The surface this binder covered, on a DUF6876 domain-containing protein from Flavobacteriaceae, combined an aromatic-rich loop, the strands near it and a helical stretch bearing several charged side chains.

Target sequence: MNTERIRHELAGFQATGQLYRYPYFNFIYTDGIKLMAELCKADWLVTDSAIQAMDLMKQSAFVTIDLFKEGDTAKIDYSDGNGNILHRQGYSFTDFPLETFRMYFVNNTLLLPSEY

The starting design was a nanobody (VHH) of 121 residues, for which no binding pose could be predicted with confidence.

Starting sequence: QVQLQESGGGLVQAGGSLRLSCAASGTTVGRHNMGWYRQAPGKEREFVAAILRGGRTNYADSVKGRFTISRDNAKNTVYLQMNSLKPEDTAVYYCAVDVFDESSGIFEVYWGQGTQVTVSS

Predicted starting complex, target first:
Amino acid sequence: MNTERIRHELAGFQATGQLYRYPYFNFIYTDGIKLMAELCKADWLVTDSAIQAMDLMKQSAFVTIDLFKEGDTAKIDYSDGNGNILHRQGYSFTDFPLETFRMYFVNNTLLLPSEY
Amino acid sequence: QVQLQESGGGLVQAGGSLRLSCAASGTTVGRHNMGWYRQAPGKEREFVAAILRGGRTNYADSVKGRFTISRDNAKNTVYLQMNSLKPEDTAVYYCAVDVFDESSGIFEVYWGQGTQVTVSS
């Protein structure tokens, strides 16, 4: 719908370094992740990905999170950043606006690659 | 206004079972992540179980295999089935829901009043 606007806002975003603690689950997210969740209406992605990545930290101190859209469906690949897939999650429907999107999870924190 | 009402707590002998309910109003349980925390006297509130918007569940290690979270969207209610209860499960159990607040740009958590679960040996 507003994909070009969203990409523009994310590309122009200047991080303040502020961190937010998610109070219900014990993880941290950055102001870049907060902006993404606002623009994309994707609070579900923040919690789904962070909770999954917290479990995967038993296997890797660093988790790469890659969302791929195929029409109305999506998948998320969780990897260790060295080409090893740790987990795959499918979604039978999504209204996520971007065709691809990447985040990292490290030090109990969900963040954009530009914030790493 | 989001309101959460817990019920089903009580006194039970070790090895017994209880079913907690959390009825929600002012929000739809199927559209949000919901779950349970507990707090024993003198301890910090700790995570117990969650059911995510998409139906995926997550549990604290201390309750895995004994507790099951579920929801009934028609009744707008989330349940916690607690089996094989131990004295260590004694706590006030709180239902909670997270809601993304677009006006503030952050996640908000709404808590219920809590229900006491006491497990005697």

All structures and binding changes described here came from computation, not from experiment. Residues are numbered sequentially along each chain, not by an antibody scheme. Each step made substitutions in the running best, which was replaced only when a variant outperformed it.

E102Y: predicted binding improved over the running best. The design now had a credible pose, with Tyr102 in CDR3 lying against the target's Lys41 and hydrogen bonding to its Asp43. Tyrosine probably suited this spot because it offered a ring for the lysine's aliphatic stem and a donor for the aspartate, which glutamate would repel. The substitution was carried forward.

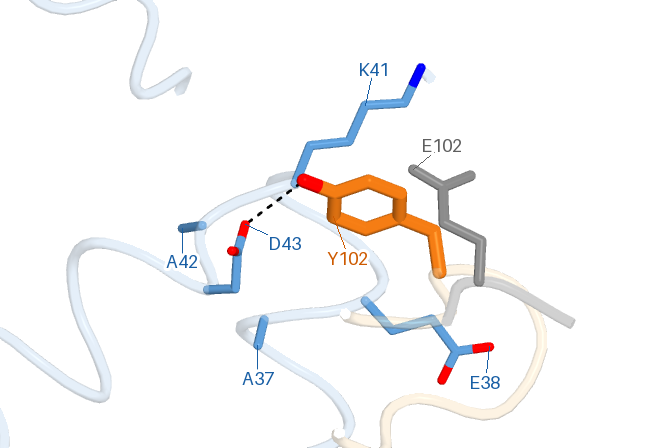
E102Y beside the target's Lys41 and Asp43, with the old side chain in gray, the new one in orange and target residues in blue. The close-ups each come from a single predicted structure, whose polar contacts are dashed; some don't hold up in repeat predictions, and the text doesn't count them.

For the L52D and R56I variant, binding was expected to be much stronger than the running best's. In CDR2, Ile56 gave up the arginine's salt bridge to the target's Asp55, but kept contact with Ile51 and added Gln52. Asp52 touched the target's Phe25 and Ile51 as leucine had, despite sitting near the like-charged Asp48. The binder's Arg53 left the target's Trp44 and paired with Asp48, while its Gly105 gained a backbone hydrogen bond to Glu38. The benefit may have come from this wider resettling, and neither substitution could be credited alone. Both were kept.

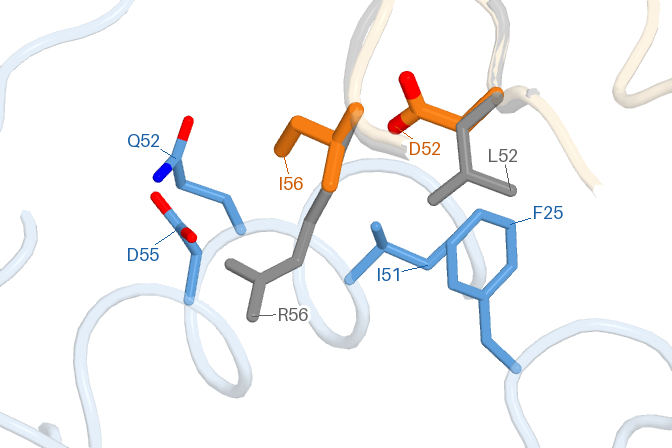
L52D and R56I near the target's Phe25, Ile51, Gln52 and Asp55, with the old binder laid onto the new pose.

With D98W and V109Y, predicted binding deteriorated sharply relative to the running best, and no reliable pose remained. In CDR3, Asp98 had hydrogen bonded to the target's Tyr22 and, through a backbone bond, to Tyr24, while Val109 had rested on Pro23 and Tyr24. Two large rings plausibly overcrowded this loop.

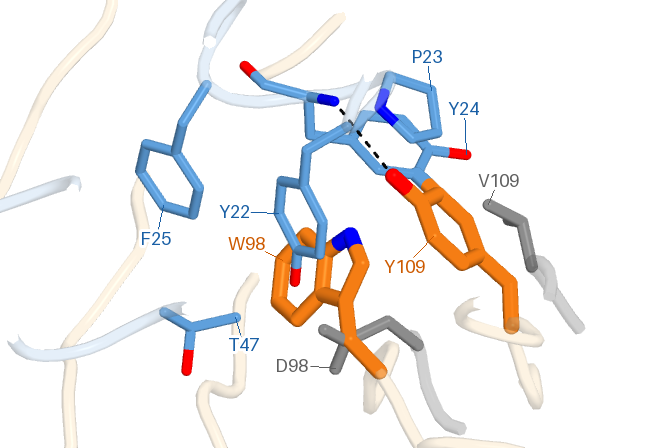
D98W and V109Y beside the target's Tyr22, Pro23 and Tyr24.

H32R, Y102E and I106R: computed binding fell far below the running best, again without a dependable pose. His32 in CDR1 had made no consistent contact, but Ile106 in CDR3 had leaned on the target's Tyr20, and Tyr102 had engaged Lys41 and Asp43. Restoring the starting glutamate was a likely cause, although either arginine could have contributed.

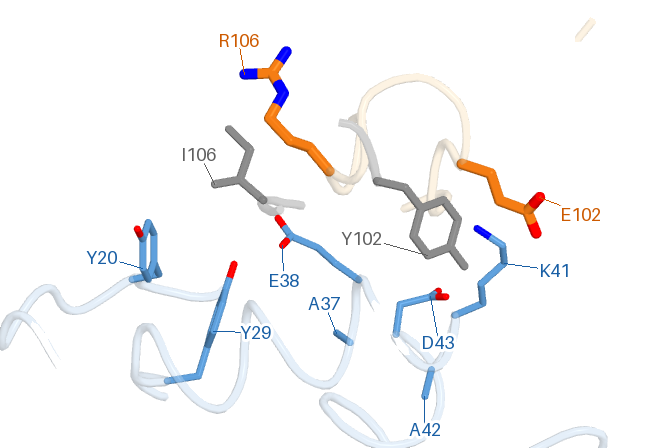
Y102E and I106R near the target's Tyr20, Lys41 and Asp43, with the variant laid onto the earlier design's pose.

For the Y102S variant, the expectation was much weaker binding than the running best's. This substitution alone left the pose uncertain. Serine retained a hydroxyl but had neither the reach nor the ring of tyrosine, suggesting that the target's Lys41 and Asp43 needed more than a small polar partner.

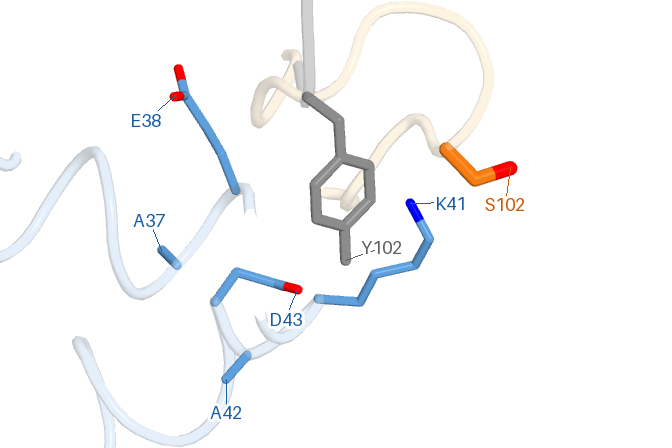
Y102S near the target's Lys41 and Asp43, with the variant laid onto the earlier design's pose.

Relative to the running best, A50Y brought a large drop in predicted binding. Ala50 in CDR2 had nestled against the target's Tyr24 and Phe25, whereas tyrosine touched Phe25 and Ile51. The binder's Asn33 and Phe47 also lost Tyr24, and Asn33 lost its hydrogen bond to the target's Tyr22. Despite new contacts with the target's Trp44 and Pro23, the larger side chain seemed to pry the binder off the aromatic loop.

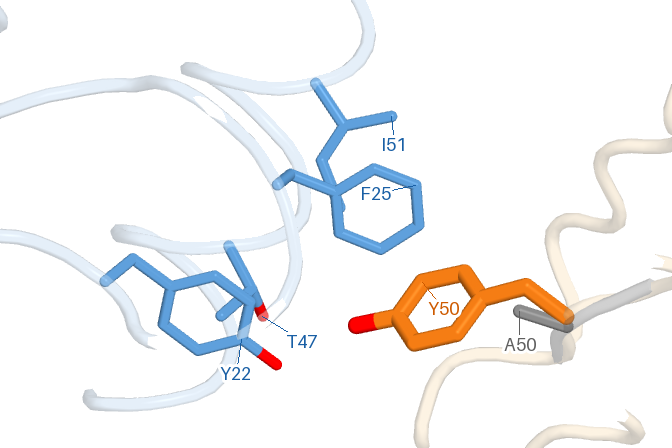
A50Y near the target's Tyr22, Phe25, Thr47 and Ile51, with the old binder laid onto the new pose.

G105Y: modelled binding deteriorated versus the running best. Gly105 in CDR3 had formed backbone hydrogen bonds with the target's Tyr29 and Glu38, and tyrosine replaced them with packing against Lys34 and Glu38. The binder's Ile106 picked up Lys34 and its Phe107 gained a backbone bond to Tyr29, but its Tyr102 slipped off Lys41. The ring may have cost more by shifting the loop than it added in contact.

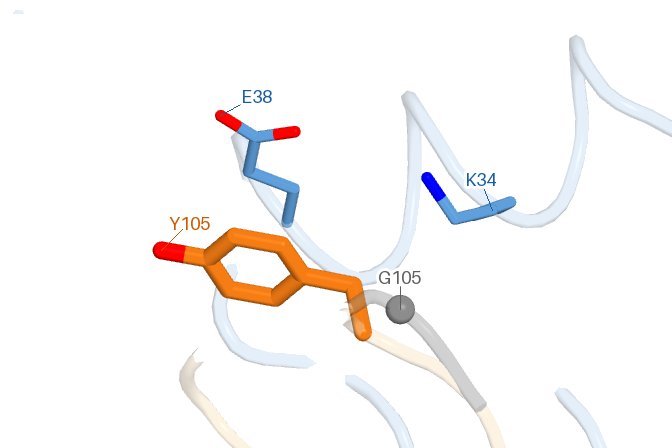
G105Y beside the target's Lys34 and Glu38.

The N33S, I56L and F107W variant was expected to bind more weakly than the running best. In CDR1, Ser33 kept the asparagine's contacts with the target's Tyr22 and Tyr24 but lost the hydrogen bond to Thr47. Leu56 held the target's Ile51 but not Gln52. In CDR3, Trp107 met the same target residues as phenylalanine (Tyr22, Tyr29, Asp43, Val46 and Thr47), while the binder's Val109 lost Pro23. Several small losses may have added up.

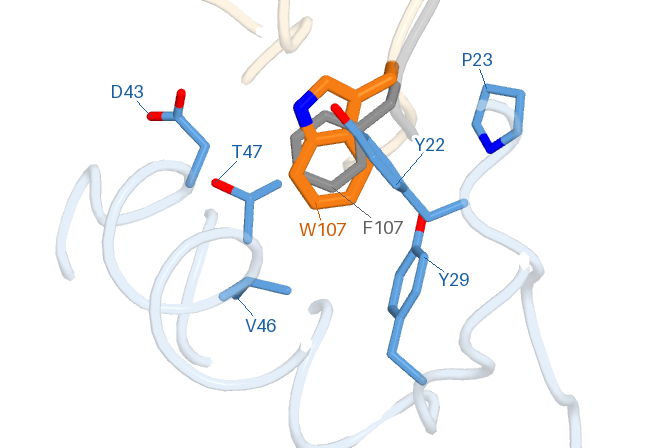
F107W among the target's Tyr22, Tyr29, Asp43, Val46 and Thr47.

With G35P and R53Y, predicted binding declined steeply from the running best, and the pose became unreliable. Gly35, at the end of CDR1, had only grazed the target's Tyr24, while Arg53 had formed the salt bridge to Asp48. Proline could have distorted the binder's strand, and tyrosine removed a charge pair, but this step could not separate the two effects.

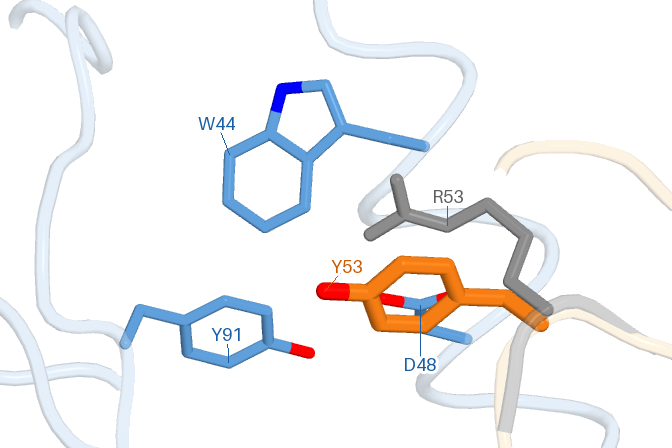
R53Y near the target's Trp44, Asp48 and Tyr91, with the variant laid onto the earlier design's pose.

N33V, V97F and V109I: computed binding improved over the running best. Val33 exchanged the asparagine's hydrogen bonds for packing against the target's Tyr22, Tyr24, Phe25 and Thr47, a sensible match for so aromatic a patch. In CDR3, Phe97 retained a backbone hydrogen bond to the target's Tyr24, and Ile109 stayed on Pro23 and Tyr24. The binder's Ala96 and Asp98 lost their backbone bonds to Tyr24. Val33 showed the clearest change in contacts, but its share was not isolated, and all three substitutions were carried forward.

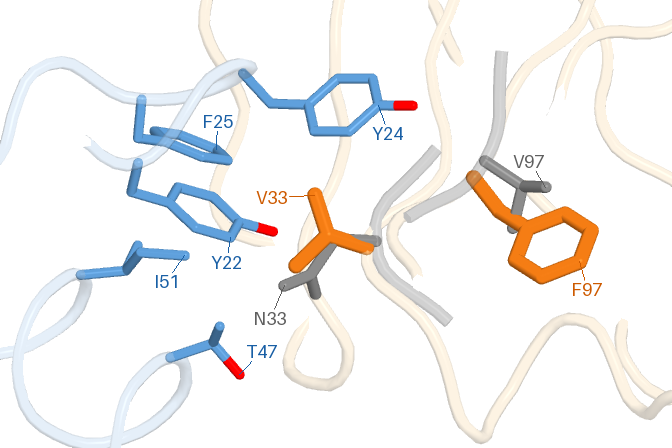
N33V and V97F near the target's Tyr22, Tyr24, Phe25 and Thr47.

For the A50L variant, binding was expected to be far weaker than the running best's. Like tyrosine before it, leucine reached the target's Phe25 and Ile51 and lost Tyr24. The binder's Val33 and Asp52 came away from Phe25, and its Ile56 from the target's Gln52. With both aromatic and aliphatic replacements faring badly, size was the likely problem.

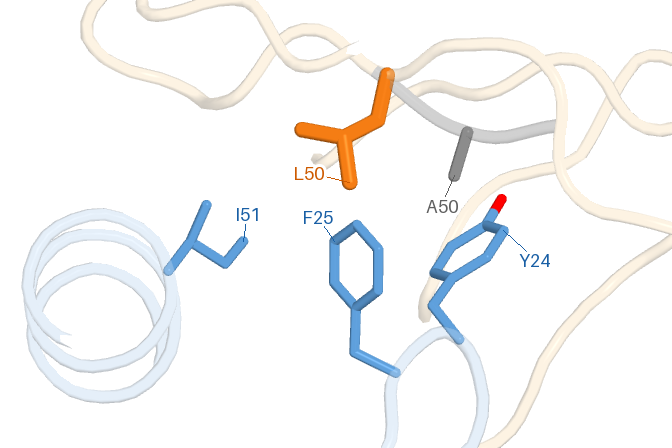
A50L beside the target's Tyr24, Phe25 and Ile51.

Relative to the running best, G105Q left predicted binding about unchanged, and it was not adopted. Glutamine traded the glycine's backbone hydrogen bonds for packing against the target's Lys34 and Glu38, and the binder's Phe100 lost Glu38. Those bonds therefore seemed replaceable, and the earlier penalty for tyrosine may have reflected its rigid bulk.

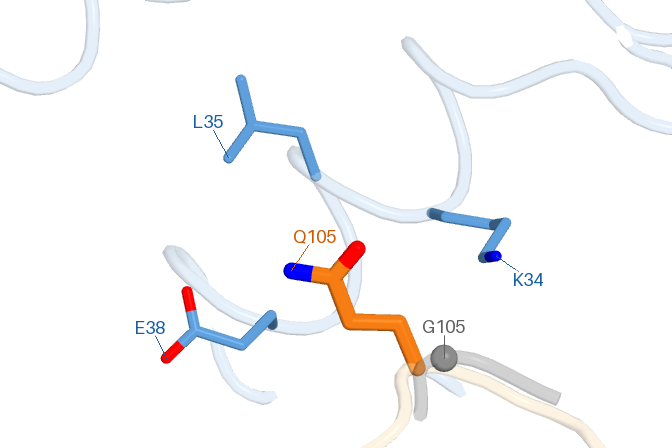
G105Q beside the target's Lys34, Leu35 and Glu38.

S103K: modelled binding held steady versus the running best. Ser103 in CDR3 had no lasting contact, and lysine merely brushed the target's Glu38 without forming a salt bridge. The position appeared too peripheral for the charge to matter, so serine stayed.

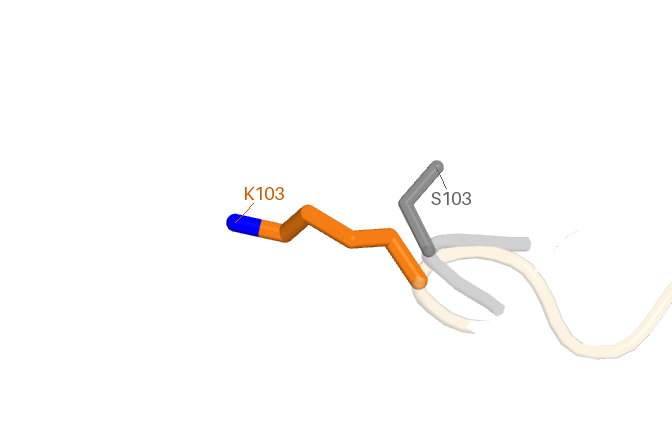
S103K, with no target residue close enough to be drawn.

For the Y102N and F107A variant, the prediction was weaker binding than the running best's. Asn102 lost the target's Lys41 and Asp43 and scarcely reached Glu38. Ala107 kept only Tyr22 from the pocket that phenylalanine had filled, and lost the backbone bond to the target's Tyr29. The binder's Phe100 moved from the target's Ala37 and Glu38 to Tyr22 and Thr47, perhaps partly filling the vacancy and softening the loss of two rings.

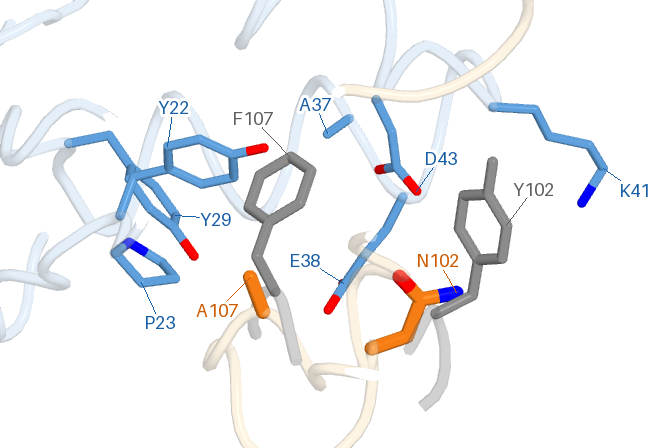
Y102N and F107A near the target's Tyr22, Tyr29, Lys41 and Asp43.

With R53Y alone, predicted binding stayed level with the running best. Tyr53 made only slight contact with the target's Asp48, but the binder's Arg31 in CDR1 took over the salt bridge and lay against the target's Trp44 and Tyr91. The binder's Val33 lost Thr47, and its Asp52 lost Phe25. Arg53 was retained but seemed replaceable, which made G35P the likelier cause of the earlier collapse, although the background had since changed.

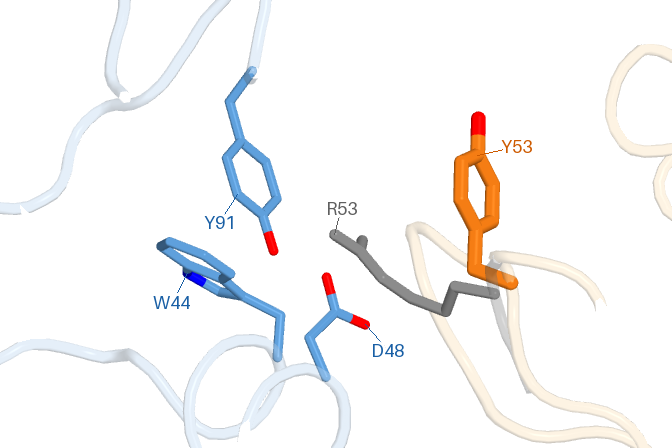
R53Y near the target's Trp44, Asp48 and Tyr91.

D98L, S104I and I106V: computed binding deteriorated greatly versus the running best. Leu98 lay against the target's Tyr22, Pro23 and Tyr24 but could not hydrogen bond to Tyr22. Ile104, like serine, only skimmed the target's Lys34 and Glu38, and Val106 stayed on Tyr20. The binder's Val33 lost Tyr22 and Thr47, while its Asp52 no longer sat near Asp48. Losing Asp98 was the most plausible cause, since the other variant lacking it also fared badly, but it was never changed alone.

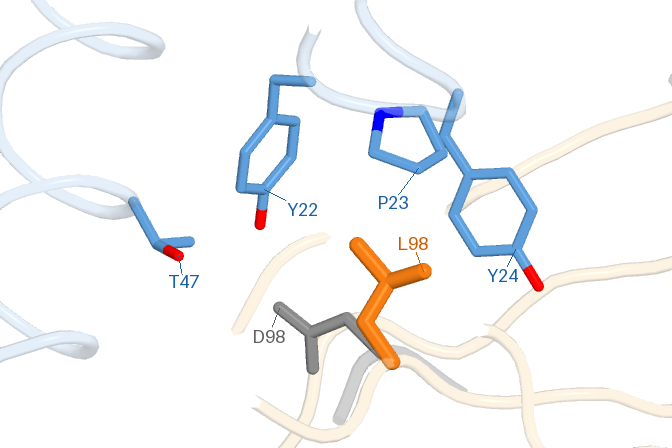
D98L beside the target's Tyr22, Pro23 and Tyr24.

The N58M, A96Y and Y102R variant was expected to bind much more weakly than the running best. In CDR2, Met58 kept the target's Phe25 but lost the asparagine's hydrogen bond to the Tyr24 backbone. Tyr96 in CDR3 lost the alanine's contact with Tyr24, and the binder's Ala50 let go of it too. Arg102 still touched the target's Lys41, but brought a like charge close and no longer bonded to Asp43. Any of these could have hurt.

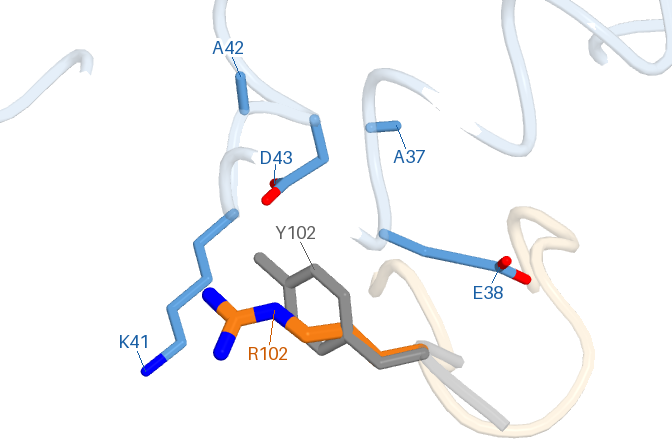
Y102R beside the target's Lys41 and Asp43.

Relative to the running best, D52L, N58G and Y102E reduced predicted binding severely and left no convincing pose. Leu52 removed the like-charge pairing with the target's Asp48, but any relief was outweighed. Gly58 had no side chain to offer the target's Tyr24 and Phe25, and Glu102 again put an acid where tyrosine had bonded to Asp43.

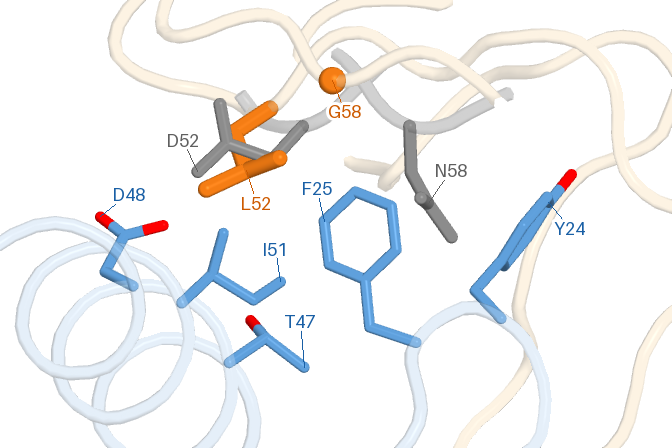
D52L and N58G near the target's Tyr24, Phe25, Asp48 and Ile51.

F107Y: modelled binding held steady versus the running best. Tyrosine filled the same pocket of the target's Tyr22, Tyr29, Asp43, Val46 and Thr47, with a hydrogen bond to the Asp43 backbone in place of the backbone bond to Tyr29. The exchange appeared even, and phenylalanine stayed.

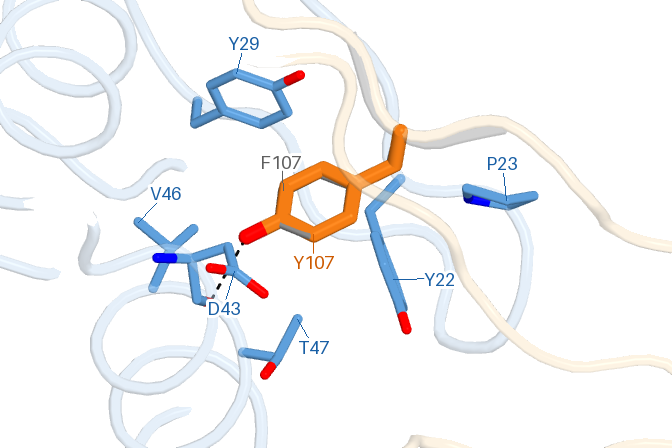
F107Y among the target's Tyr22, Tyr29, Asp43, Val46 and Thr47.

The best design overall carried N33V, L52D, R56I, V97F, E102Y and V109I. It had a confidently modelled interface and was predicted to bind far better than the start.

Final sequence: QVQLQESGGGLVQAGGSLRLSCAASGTTVGRHVMGWYRQAPGKEREFVAAIDRGGITNYADSVKGRFTISRDNAKNTVYLQMNSLKPEDTAVYYCAFDVFDYSSGIFEIYWGQGTQVTVSS

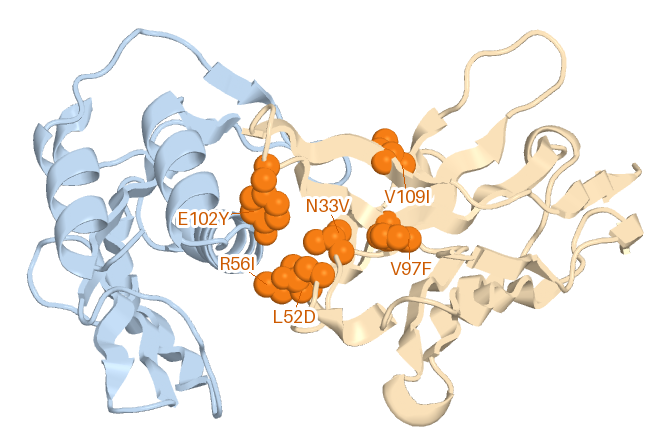
The whole final complex, with the target in pale blue, the binder in pale orange and the side chains that differ from the start as orange spheres.

The predictions favored a close fit around the target's loop from Tyr22 to Phe25. Its Tyr24 was surrounded by the binder's Val33, Ala50, Ala96 and Ile109 and the framework residues Tyr37 and Phe47. Position 50 needed to stay small, and compact hydrophobic side chains suited 33 and 109. The binder's Asp98 and Asn58 supplied hydrogen bonds to this loop and looked worth preserving, though the evidence came from combined substitutions.

Along the target's helices, the predictions favored tyrosine at binder position 102, facing Lys41 and Asp43, and phenylalanine or tyrosine at 107, in the pocket between Tyr22, Tyr29 and Val46. The binder's Phe100 covered Ala37, Glu38 and Asp43, and its Asp52 and Ile56 were favored as a pair beside the target's Ile51. The target's Asp48 could pair with either Arg53 or Arg31 of the binder, while lysine at 103 and glutamine at 105 were tolerated without gain.

The clearest predicted liabilities were bulk at binder position 50, serine or glutamate at 102 and tyrosine at 105. With less certainty, the predictions also argued against proline at 35, hydrophobic replacements for Asp98 and removing the ring at 107.